The target is a pyridoxamine 5'-phosphate oxidase family protein from Actinomycetota, or possibly one domain of it.

Target sequence: MSMQVPVELLPEVVRGYGQSAYAVVSDPAGPPRVTHVMPTFTGVTLTFDLGRTSCALLETNPHLSVLWPAVHAETMSLIVDADVLGVSTDGTVTVRAAAAVRHRPAPQPESHDSMGCASGD

Starting nanobody (VHH), numbered sequentially along the chain: QVQLQESGGGLVQAGGSLRLSCAASGFRVSFLTLGWYRQAPGKEREFVAAINRGGSTNYADSVKGRFTISRDNAKNTVYLQMNSLKPEDTAVYYCAATVYIGDEEKTYWGQGTQVTVSS

Predicted complex (target, then binder):
Amino acid sequence: MSMQVPVELLPEVVRGYGQSAYAVVSDPAGPPRVTHVMPTFTGVTLTFDLGRTSCALLETNPHLSVLWPAVHAETMSLIVDADVLGVSTDGTVTVRAAAAVRHRPAPQPESHDSMGCASGD
Amino acid sequence: QVQLQESGGGLVQAGGSLRLSCAASGFRVSFLTLGWYRQAPGKEREFVAAINRGGSTNYADSVKGRFTISRDNAKNTVYLQMNSLKPEDTAVYYCAATVYIGDEEKTYWGQGTQVTVSS
Repeated sequence: MSMQVPVELLPEVVRGYGQSAYAVVSDPAGPPRVTHVMPTFTGVTLTFDLGRTSCALLETNPHLSVLWPAVHAETMSLIVDADVLGVSTDGTVTVRAAAAVRHRPAPQPESHDSMGCASGD
Repeated sequence: QVQLQESGGGLVQAGGSLRLSCAASGFRVSFLTLGWYRQAPGKEREFVAAINRGGSTNYADSVKGRFTISRDNAKNTVYLQMNSLKPEDTAVYYCAATVYIGDEEKTYWGQGTQVTVSS
């Protein structure tokens, strides 16, 4: 299940999550690069550090996602798609949020139909 | 901080060529929009050429076909190749980059390099 989040609300929404997030950078040669990051917001932009390989991948595809996992008080993960605004020479990446959703796994359907048989209550 | 350092200016005869360099520090040039501007004495600074993040280039009409902007990501440097130079091209040439610092968009300028074209 996904619920859209207006990007202008992200600084407030993210306060319900932990400081740890995961940056997901596409790699056309293999699996995406997933990196543990500690993002900070300044207005509608985020900053965090990435390694050399991730920064190089962003040179040809300056888009990524940032995932805050669900935490005890928040049952839905926060997923932000973002565009890269710049990369410092030491690997600090600045991005602007373009879209955001809160997401959780779909509820599992009831797995048994024999309830009428068993509940001789 | 972004720092921009121009080089490659000098004195050249009309019809000659120069290549200007703009070395950047602090940010990777592959993620910036960079441009060249020039200012002759007593005139306003004017646009010359720009290269955006995707590699698309844009030129002032007065320099099209004579000037070429390019980027070398490995050297973190942007170039302006100036061919068929005219006395009218005499100016101080500035490199400029636009970056975000936090949520603010800022434009950074180099100190400039003098180009003088003699007849």

None of these binders has been made or tested, so all structures and binding effects are computed predictions.

## Candidate 1

Would F27L/R28S/R53Q be a step backward for this binder?

Prediction: Yes, binding worsens. In the starting design, CDR1 residue F27 rests on target G86 and V87, while R28 lies against V87 and T89. In CDR2, R53 touches target P62 and hydrogen-bonds to the V84 backbone. Smaller side chains may give up some of this contact, but the candidate has no reliable pose to confirm it. The starting design remains the incumbent.

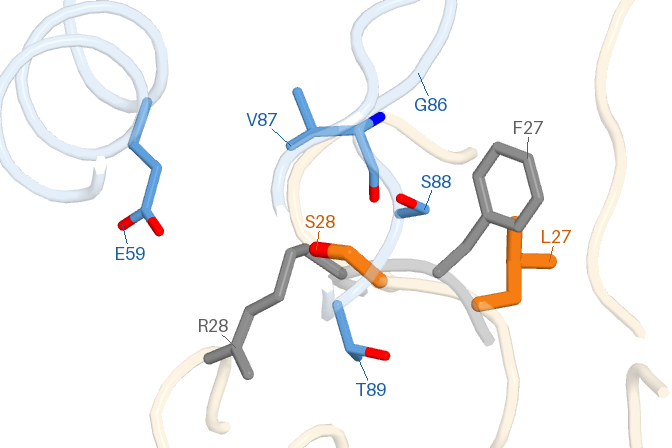
F27L/R28S overlaid on the incumbent's pose near target G86, V87 and T89, with old side chains gray, new ones orange and target residues blue. Dashes in these pictures mark polar contacts in a single prediction; the discussion ignores those that don't recur across predictions.

## Candidate 2

Imagine a binder that differs from the incumbent only by R28Y/F31L/R53K. How would its affinity compare?

Prediction: Affinity is lower. The incumbent's F31, in CDR1, sits between target helix residues L58 and E59 and strand residues V84, G86 and V87. Leucine may fill that space less well, though with three replacements and an uncertain pose, none can be singled out.

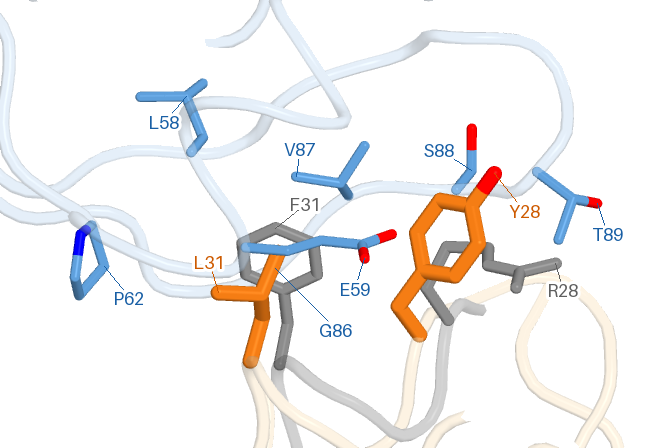
F31L and R28Y with target L58, E59, V87 and T89.

## Candidate 3

What effect does R53M/Y100E have on affinity for the target?

Prediction: Affinity decreases. Methionine cannot make the side-chain hydrogen bond that arginine can offer the target's V84 backbone. In CDR3, glutamate puts a charge where Y100 leans on the hydrophobic target residue L85. Either could be costly, but the candidate cannot be placed with confidence.

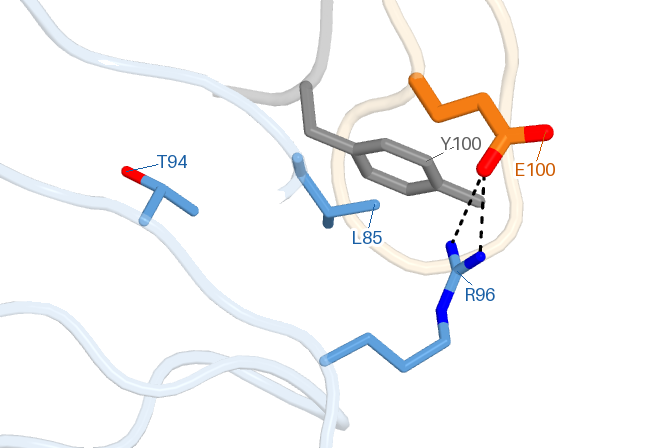
Y100E beside target L85, T94 and R96.

## Candidate 4

Would F27Y/Y100I/G102R set this binder back?

Prediction: Yes, binding weakens. The replacements add a hydroxyl to the ring beside target G86 and V87, remove the ring on target L85, and put a long, charged side chain where the backbone of G102 hydrogen-bonds to target T45. No dependable pose emerges, so their separate effects are unknown.

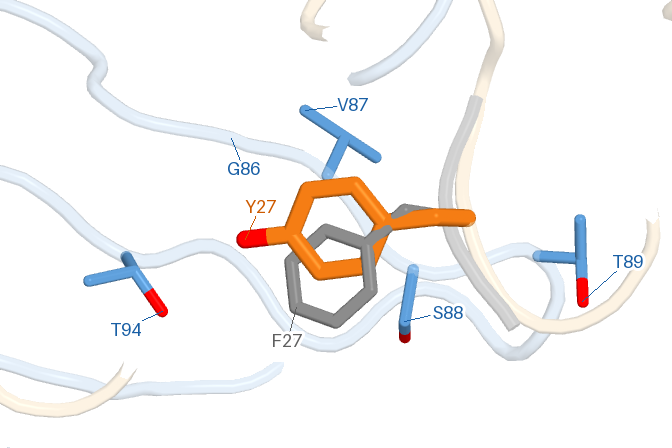
F27Y near target G86, V87 and S88.

## Candidate 5

Suppose only R28D/F31L separates a candidate from the incumbent. How would the two compare?

Prediction: The candidate has lower affinity. Aspartate shortens the side chain lying along target V87 and T89 and reverses its charge, while leucine removes the ring beside target L58 and V84. The new contacts are uncertain. F31L is shared with candidate 2, which raises suspicion without isolating it.

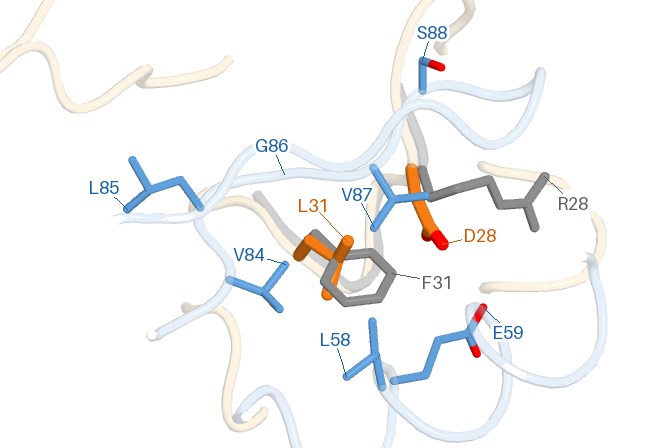
F31L and R28D overlaid on the incumbent's pose, with target L58, E59, V84 and V87.

## Candidate 6

How does D103G affect the binder's affinity?

Prediction: There is no discernible effect. D103, in CDR3, only grazes target T42 through T45, and glycine makes no lasting contact there. Elsewhere, binder R28 trades target T89 for E59, S30 loses target E59, and R53 gains target L85. The aspartate seems to contribute little, and the incumbent stays.

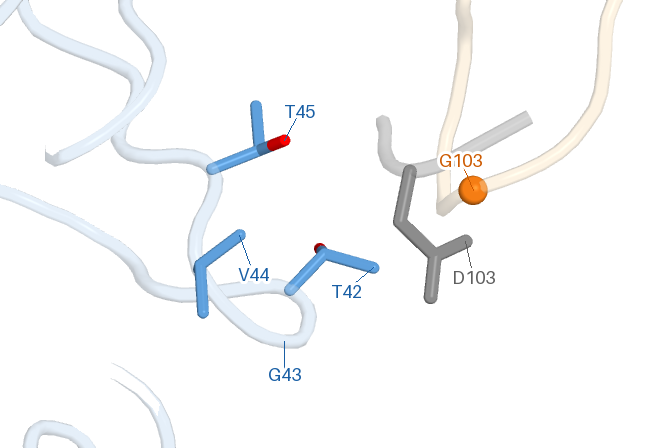
D103G beside target T42, G43, V44 and T45.

## Candidate 7

Would R28Y alone be a step backward?

Prediction: No, it is a step forward in binding. Tyrosine keeps the backbone-to-backbone hydrogen bond with target V87 and the packing against V87 and T89, and it adds contact with S88. A flat ring probably covers this stretch of strand better than a flexible arginine does. The same replacement was part of candidate 2, so a losing combination can conceal a useful change. R28Y is carried forward in the new incumbent.

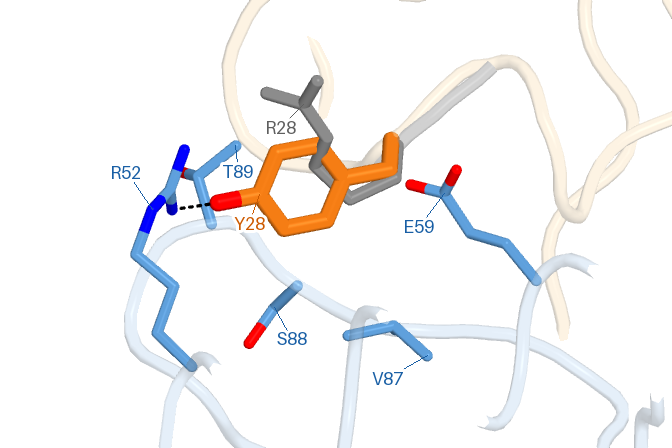
R28Y with target V87, S88 and T89.

## Candidate 8

Picture the incumbent with F27Y/S30R/T33P. How would its affinity compare?

Prediction: Affinity is higher. Y27 lies on target V87 and S88, as F27 does in the incumbent, and R30 touches target E59, as serine does. Position 33 has no stable target contact before or after, but binder F31 now reaches target P62 as well. Arginine may suit the acidic E59, and proline may stiffen CDR1, although the credit cannot be divided. All three replacements join the incumbent.

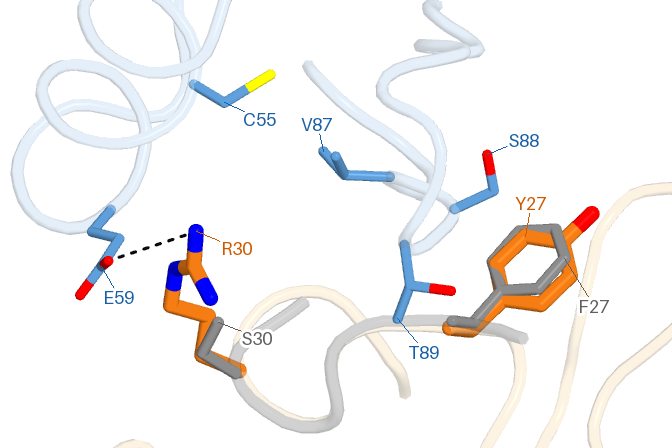
F27Y and S30R near target E59, V87 and S88.

## Candidate 9

What does Y28T/G102T do to affinity?

Prediction: Affinity falls sharply. Threonine lacks the ring that Y28 spreads over target V87, S88 and T89. At binder position 102, its branched side chain may restrict the backbone that hydrogen-bonds to target T45. Both explanations are inferences, since the candidate finds no convincing pose.

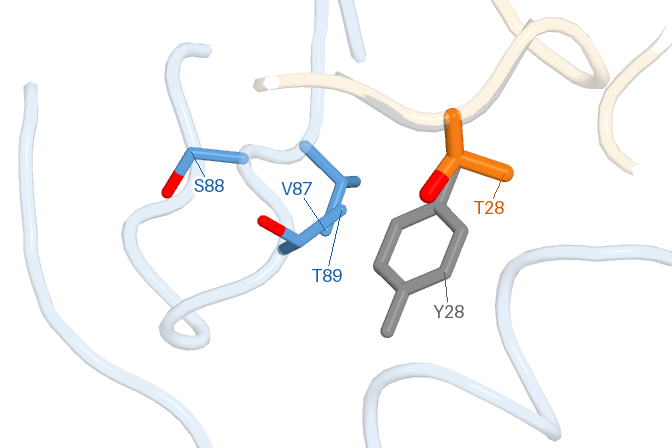
Y28T overlaid on the incumbent's pose beside target V87, S88 and T89.

## Candidate 10

Would the binder lose ground with R30Q/R53K/Y100E?

Prediction: Yes, binding is far worse. Q30 still touches target E59 but has no positive charge. The incumbent's R53 packs against target L85 and hydrogen-bonds to its backbone, whereas K53 bonds to the V84 backbone. Y100 contacts target L85 and R96, with a hydrogen bond to R96, while E100 keeps L85 and forms a salt bridge with R96.

Binder Y27 also gains target G86, but F31 loses target P62 and D103 loses target T42. A new salt bridge does not guarantee a better design overall.

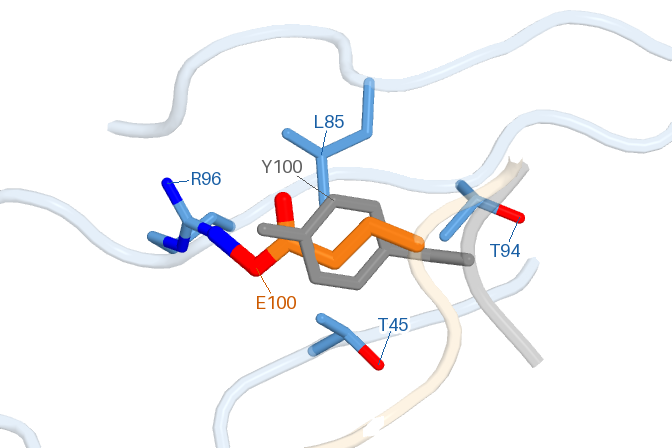
Y100E with target T45, L85 and R96.

## Candidate 11

If Y27Q/D103Q were the only difference from the incumbent, how would affinity compare?

Prediction: Affinity is much lower. Flexible, polar glutamines replace the ring on target V87 and S88 and the aspartate against target T42, and the pose becomes uncertain. Position 103 tolerated glycine earlier, so the lost ring is the likelier cause, though this pair cannot prove it.

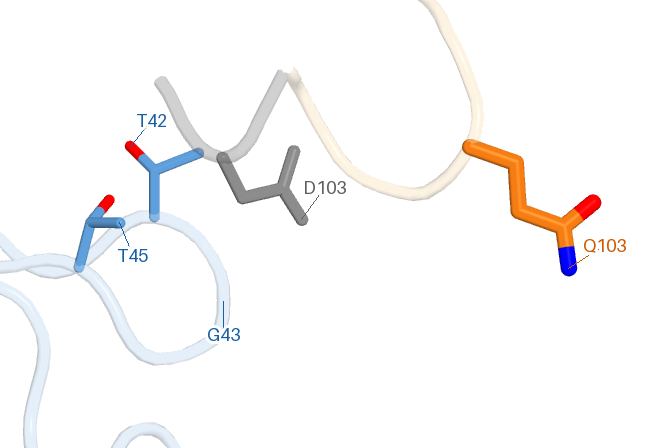
D103Q overlaid on the incumbent's pose near target T42, G43 and T45.

## Candidate 12

How does affinity respond to F31R/G102N/D103N?

Prediction: It drops steeply. Arginine brings a charge to the largely nonpolar site that F31 occupies among target L58, P62, V84 and V87, which may be costly even with target E59 nearby. The asparagines alter CDR3 beside target T42 and T45 at the same time, and there is no trustworthy pose to help separate the effects.

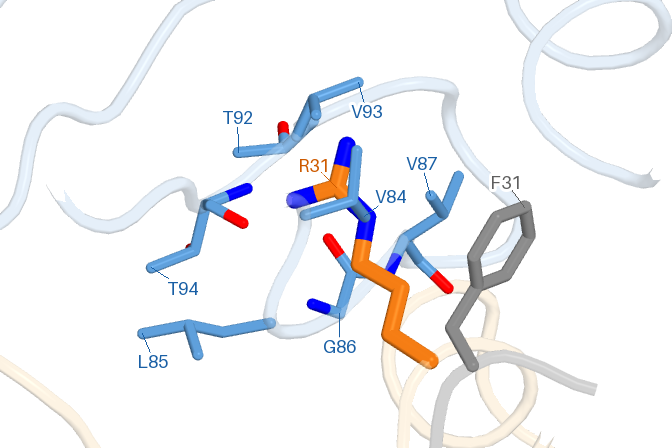
F31R overlaid on the incumbent's pose, with target V84, L85, G86 and V87.

## Candidate 13

Would Y27L be a step backward for this binder?

Prediction: Yes, binding worsens greatly. Y27 lies against target V87 and S88, and with leucine the binder no longer settles into a clear pose. This single replacement suggests that hydrophobicity alone is not enough here. An aromatic ring, whether phenylalanine or tyrosine, may be needed to cover the strand or to support the shape of CDR1.

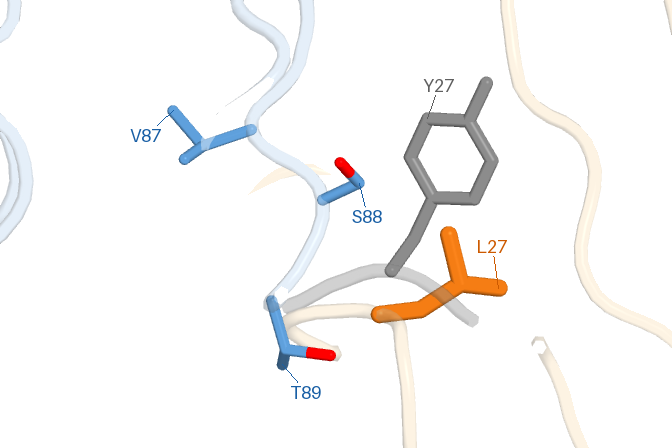
Y27L beside target V87, S88 and T89.

## Candidate 14

Imagine the incumbent changed only by G102A/D103G. Where would its affinity stand?

Prediction: Affinity is roughly unchanged. G102's backbone hydrogen bond to target T45 and D103's packing against T42 give way to glancing contacts, A102 with T42 and G103 with T42 and T45. Neither original interaction seems essential, at least when the new residues are small. The incumbent is kept.

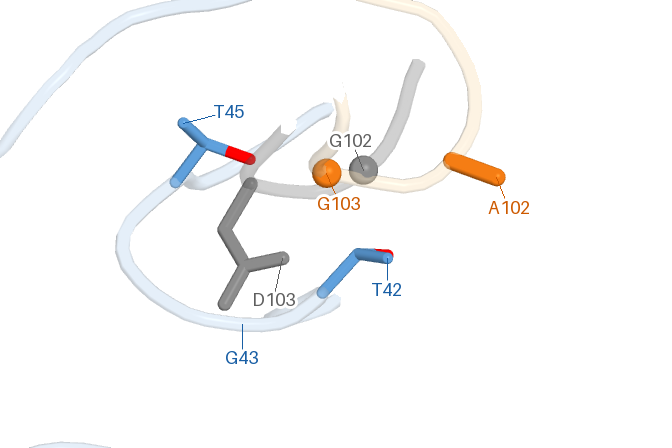
G102A/D103G near target T42, G43 and T45.

## Candidate 15

What is the effect of Y27S/F31V/G102S on affinity?

Prediction: Affinity decreases greatly. CDR1 loses the ring on target V87 and S88 and the ring between the target's helix and strand, while serine alters the position next to target T45. No reliable pose results. Lost aromatic packing is a plausible cause and agrees with candidate 13.

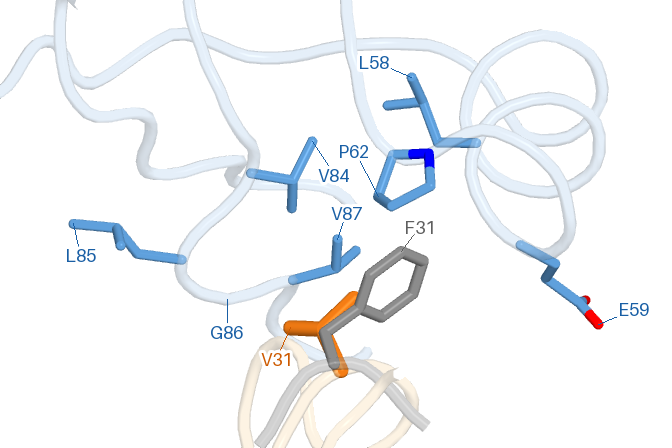
F31V overlaid on the incumbent's pose among target L58, E59, P62, V84 and V87.

## Candidate 16

Would N52D/D103G set the binder back?

Prediction: No, binding improves. Position 52, in CDR2, has no stable target contact as either residue. G103 only brushes target T42 and T45, where D103 packs against T42. Binder Y100 gains contact with target T45 as G102 loses its hydrogen bond to it.

These contacts do not clearly explain the gain. D103G made little difference in candidates 6 and 14, hinting at a role for N52D or the pairing, but N52D is not tested alone. Both replacements pass into the new incumbent.

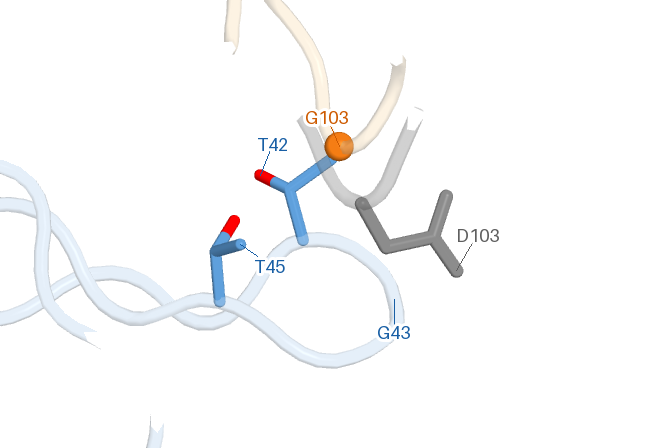
D103G with target T42, G43 and T45.

## Candidate 17

Consider a binder that differs from the incumbent only by R53K. How would its affinity compare?

Prediction: Affinity is lower. R53 rests on target L85 and hydrogen-bonds to its backbone. Lysine bonds to the V84 backbone instead and loses the packing, as in candidate 10. Since the charge is preserved, arginine's reach and broad guanidinium group probably make the difference.

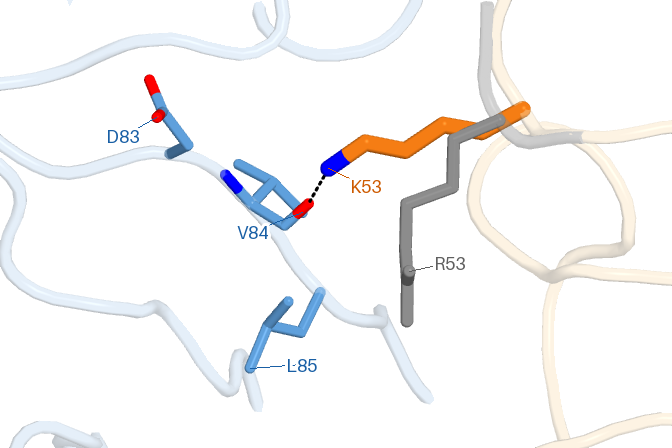
R53K beside target D83, V84 and L85.

## Candidate 18

How does Y27T/R53W affect affinity for the target?

Prediction: Affinity falls a long way. Threonine removes the ring from target V87 and S88, and rigid, bulky tryptophan is unlikely to reproduce arginine's bond to the target's L85 backbone. The pose is uncertain, and as both positions are sensitive to single replacements, either could be responsible.

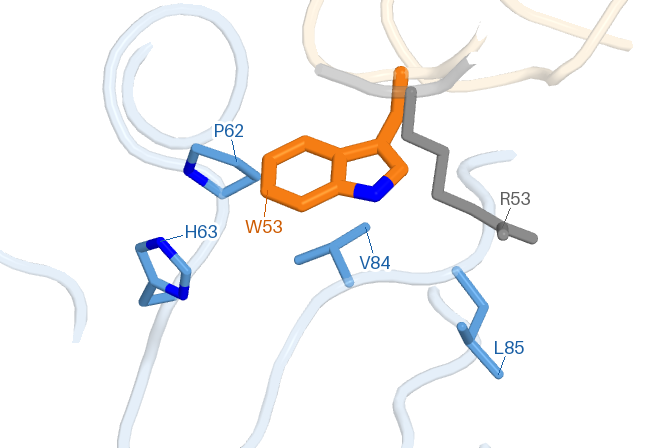
R53W overlaid on the incumbent's pose near target P62, H63, V84 and L85.

## Candidate 19

Would F31L on its own be a step backward?

Prediction: Yes, binding is much weaker. F31 nestles among target L58, E59, P62, V84, G86 and V87, and the leucine version cannot be placed reliably. Leucine is hydrophobic too, so the site appears to need phenylalanine's size and flat shape. This fits the losses in every other candidate that replaces F31.

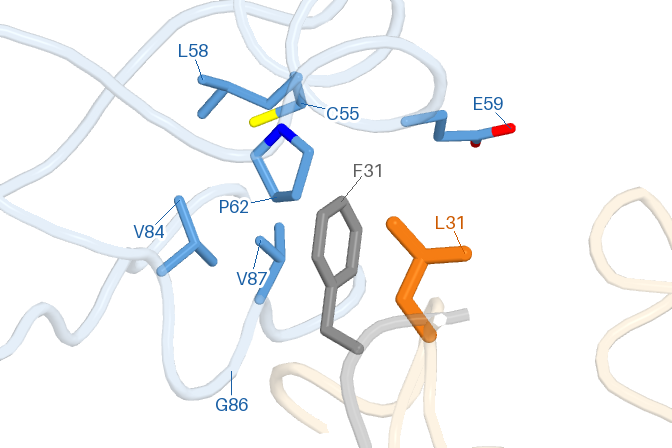
F31L overlaid on the incumbent's pose among target L58, E59, P62, V84 and V87.

## The final design

The best design overall is candidate 16, which carries F27Y/R28Y/S30R/T33P/N52D/D103G. It is predicted to bind far better than the starting nanobody, with moderate confidence in the modelled interface.

Final sequence: QVQLQESGGGLVQAGGSLRLSCAASGYYVRFLPLGWYRQAPGKEREFVAAIDRGGSTNYADSVKGRFTISRDNAKNTVYLQMNSLKPEDTAVYYCAATVYIGGEEKTYWGQGTQVTVSS

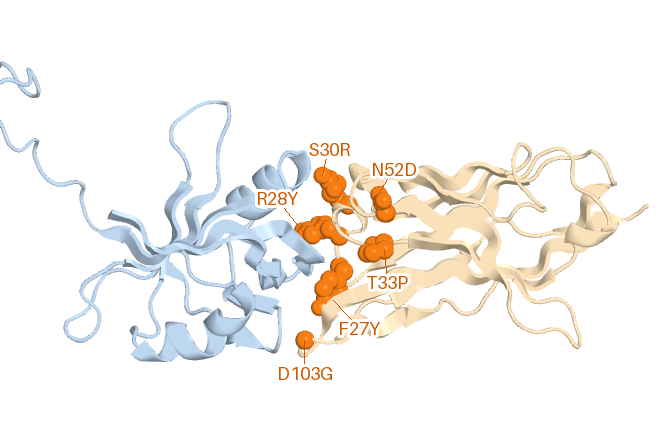
The final complex, with the target pale blue, the binder pale orange and the side chains that differ from the start as orange spheres.

## What this target wants

The predictions favor an aromatic CDR1 laid along the target's V84 to T89 stretch, with backbone hydrogen bonds from binder G26 to target T89 and from binder Y28 to target V87. Binder position 27 does best with a ring against target V87 and S88, position 28 with tyrosine, and position 31 with phenylalanine between helix and strand. Beyond CDR1, the predictions favor arginine at 53, bonded to the target's L85 backbone.

Support is less direct for binder R30, which packs against target E59 and bonds to its backbone, and for Y100, which contacts target T45 and L85 and bonds to R96. Neither position is changed alone, and P33 and D52 likewise arrive only in combinations. Binder positions 102 and 103 tolerate small residues.

The clearest things to avoid are the seemingly conservative replacements: leucine at 27 or 31, and lysine at 53. Each lowers predicted affinity by itself, which suggests that this surface selects for side-chain shape as well as hydrophobicity or charge.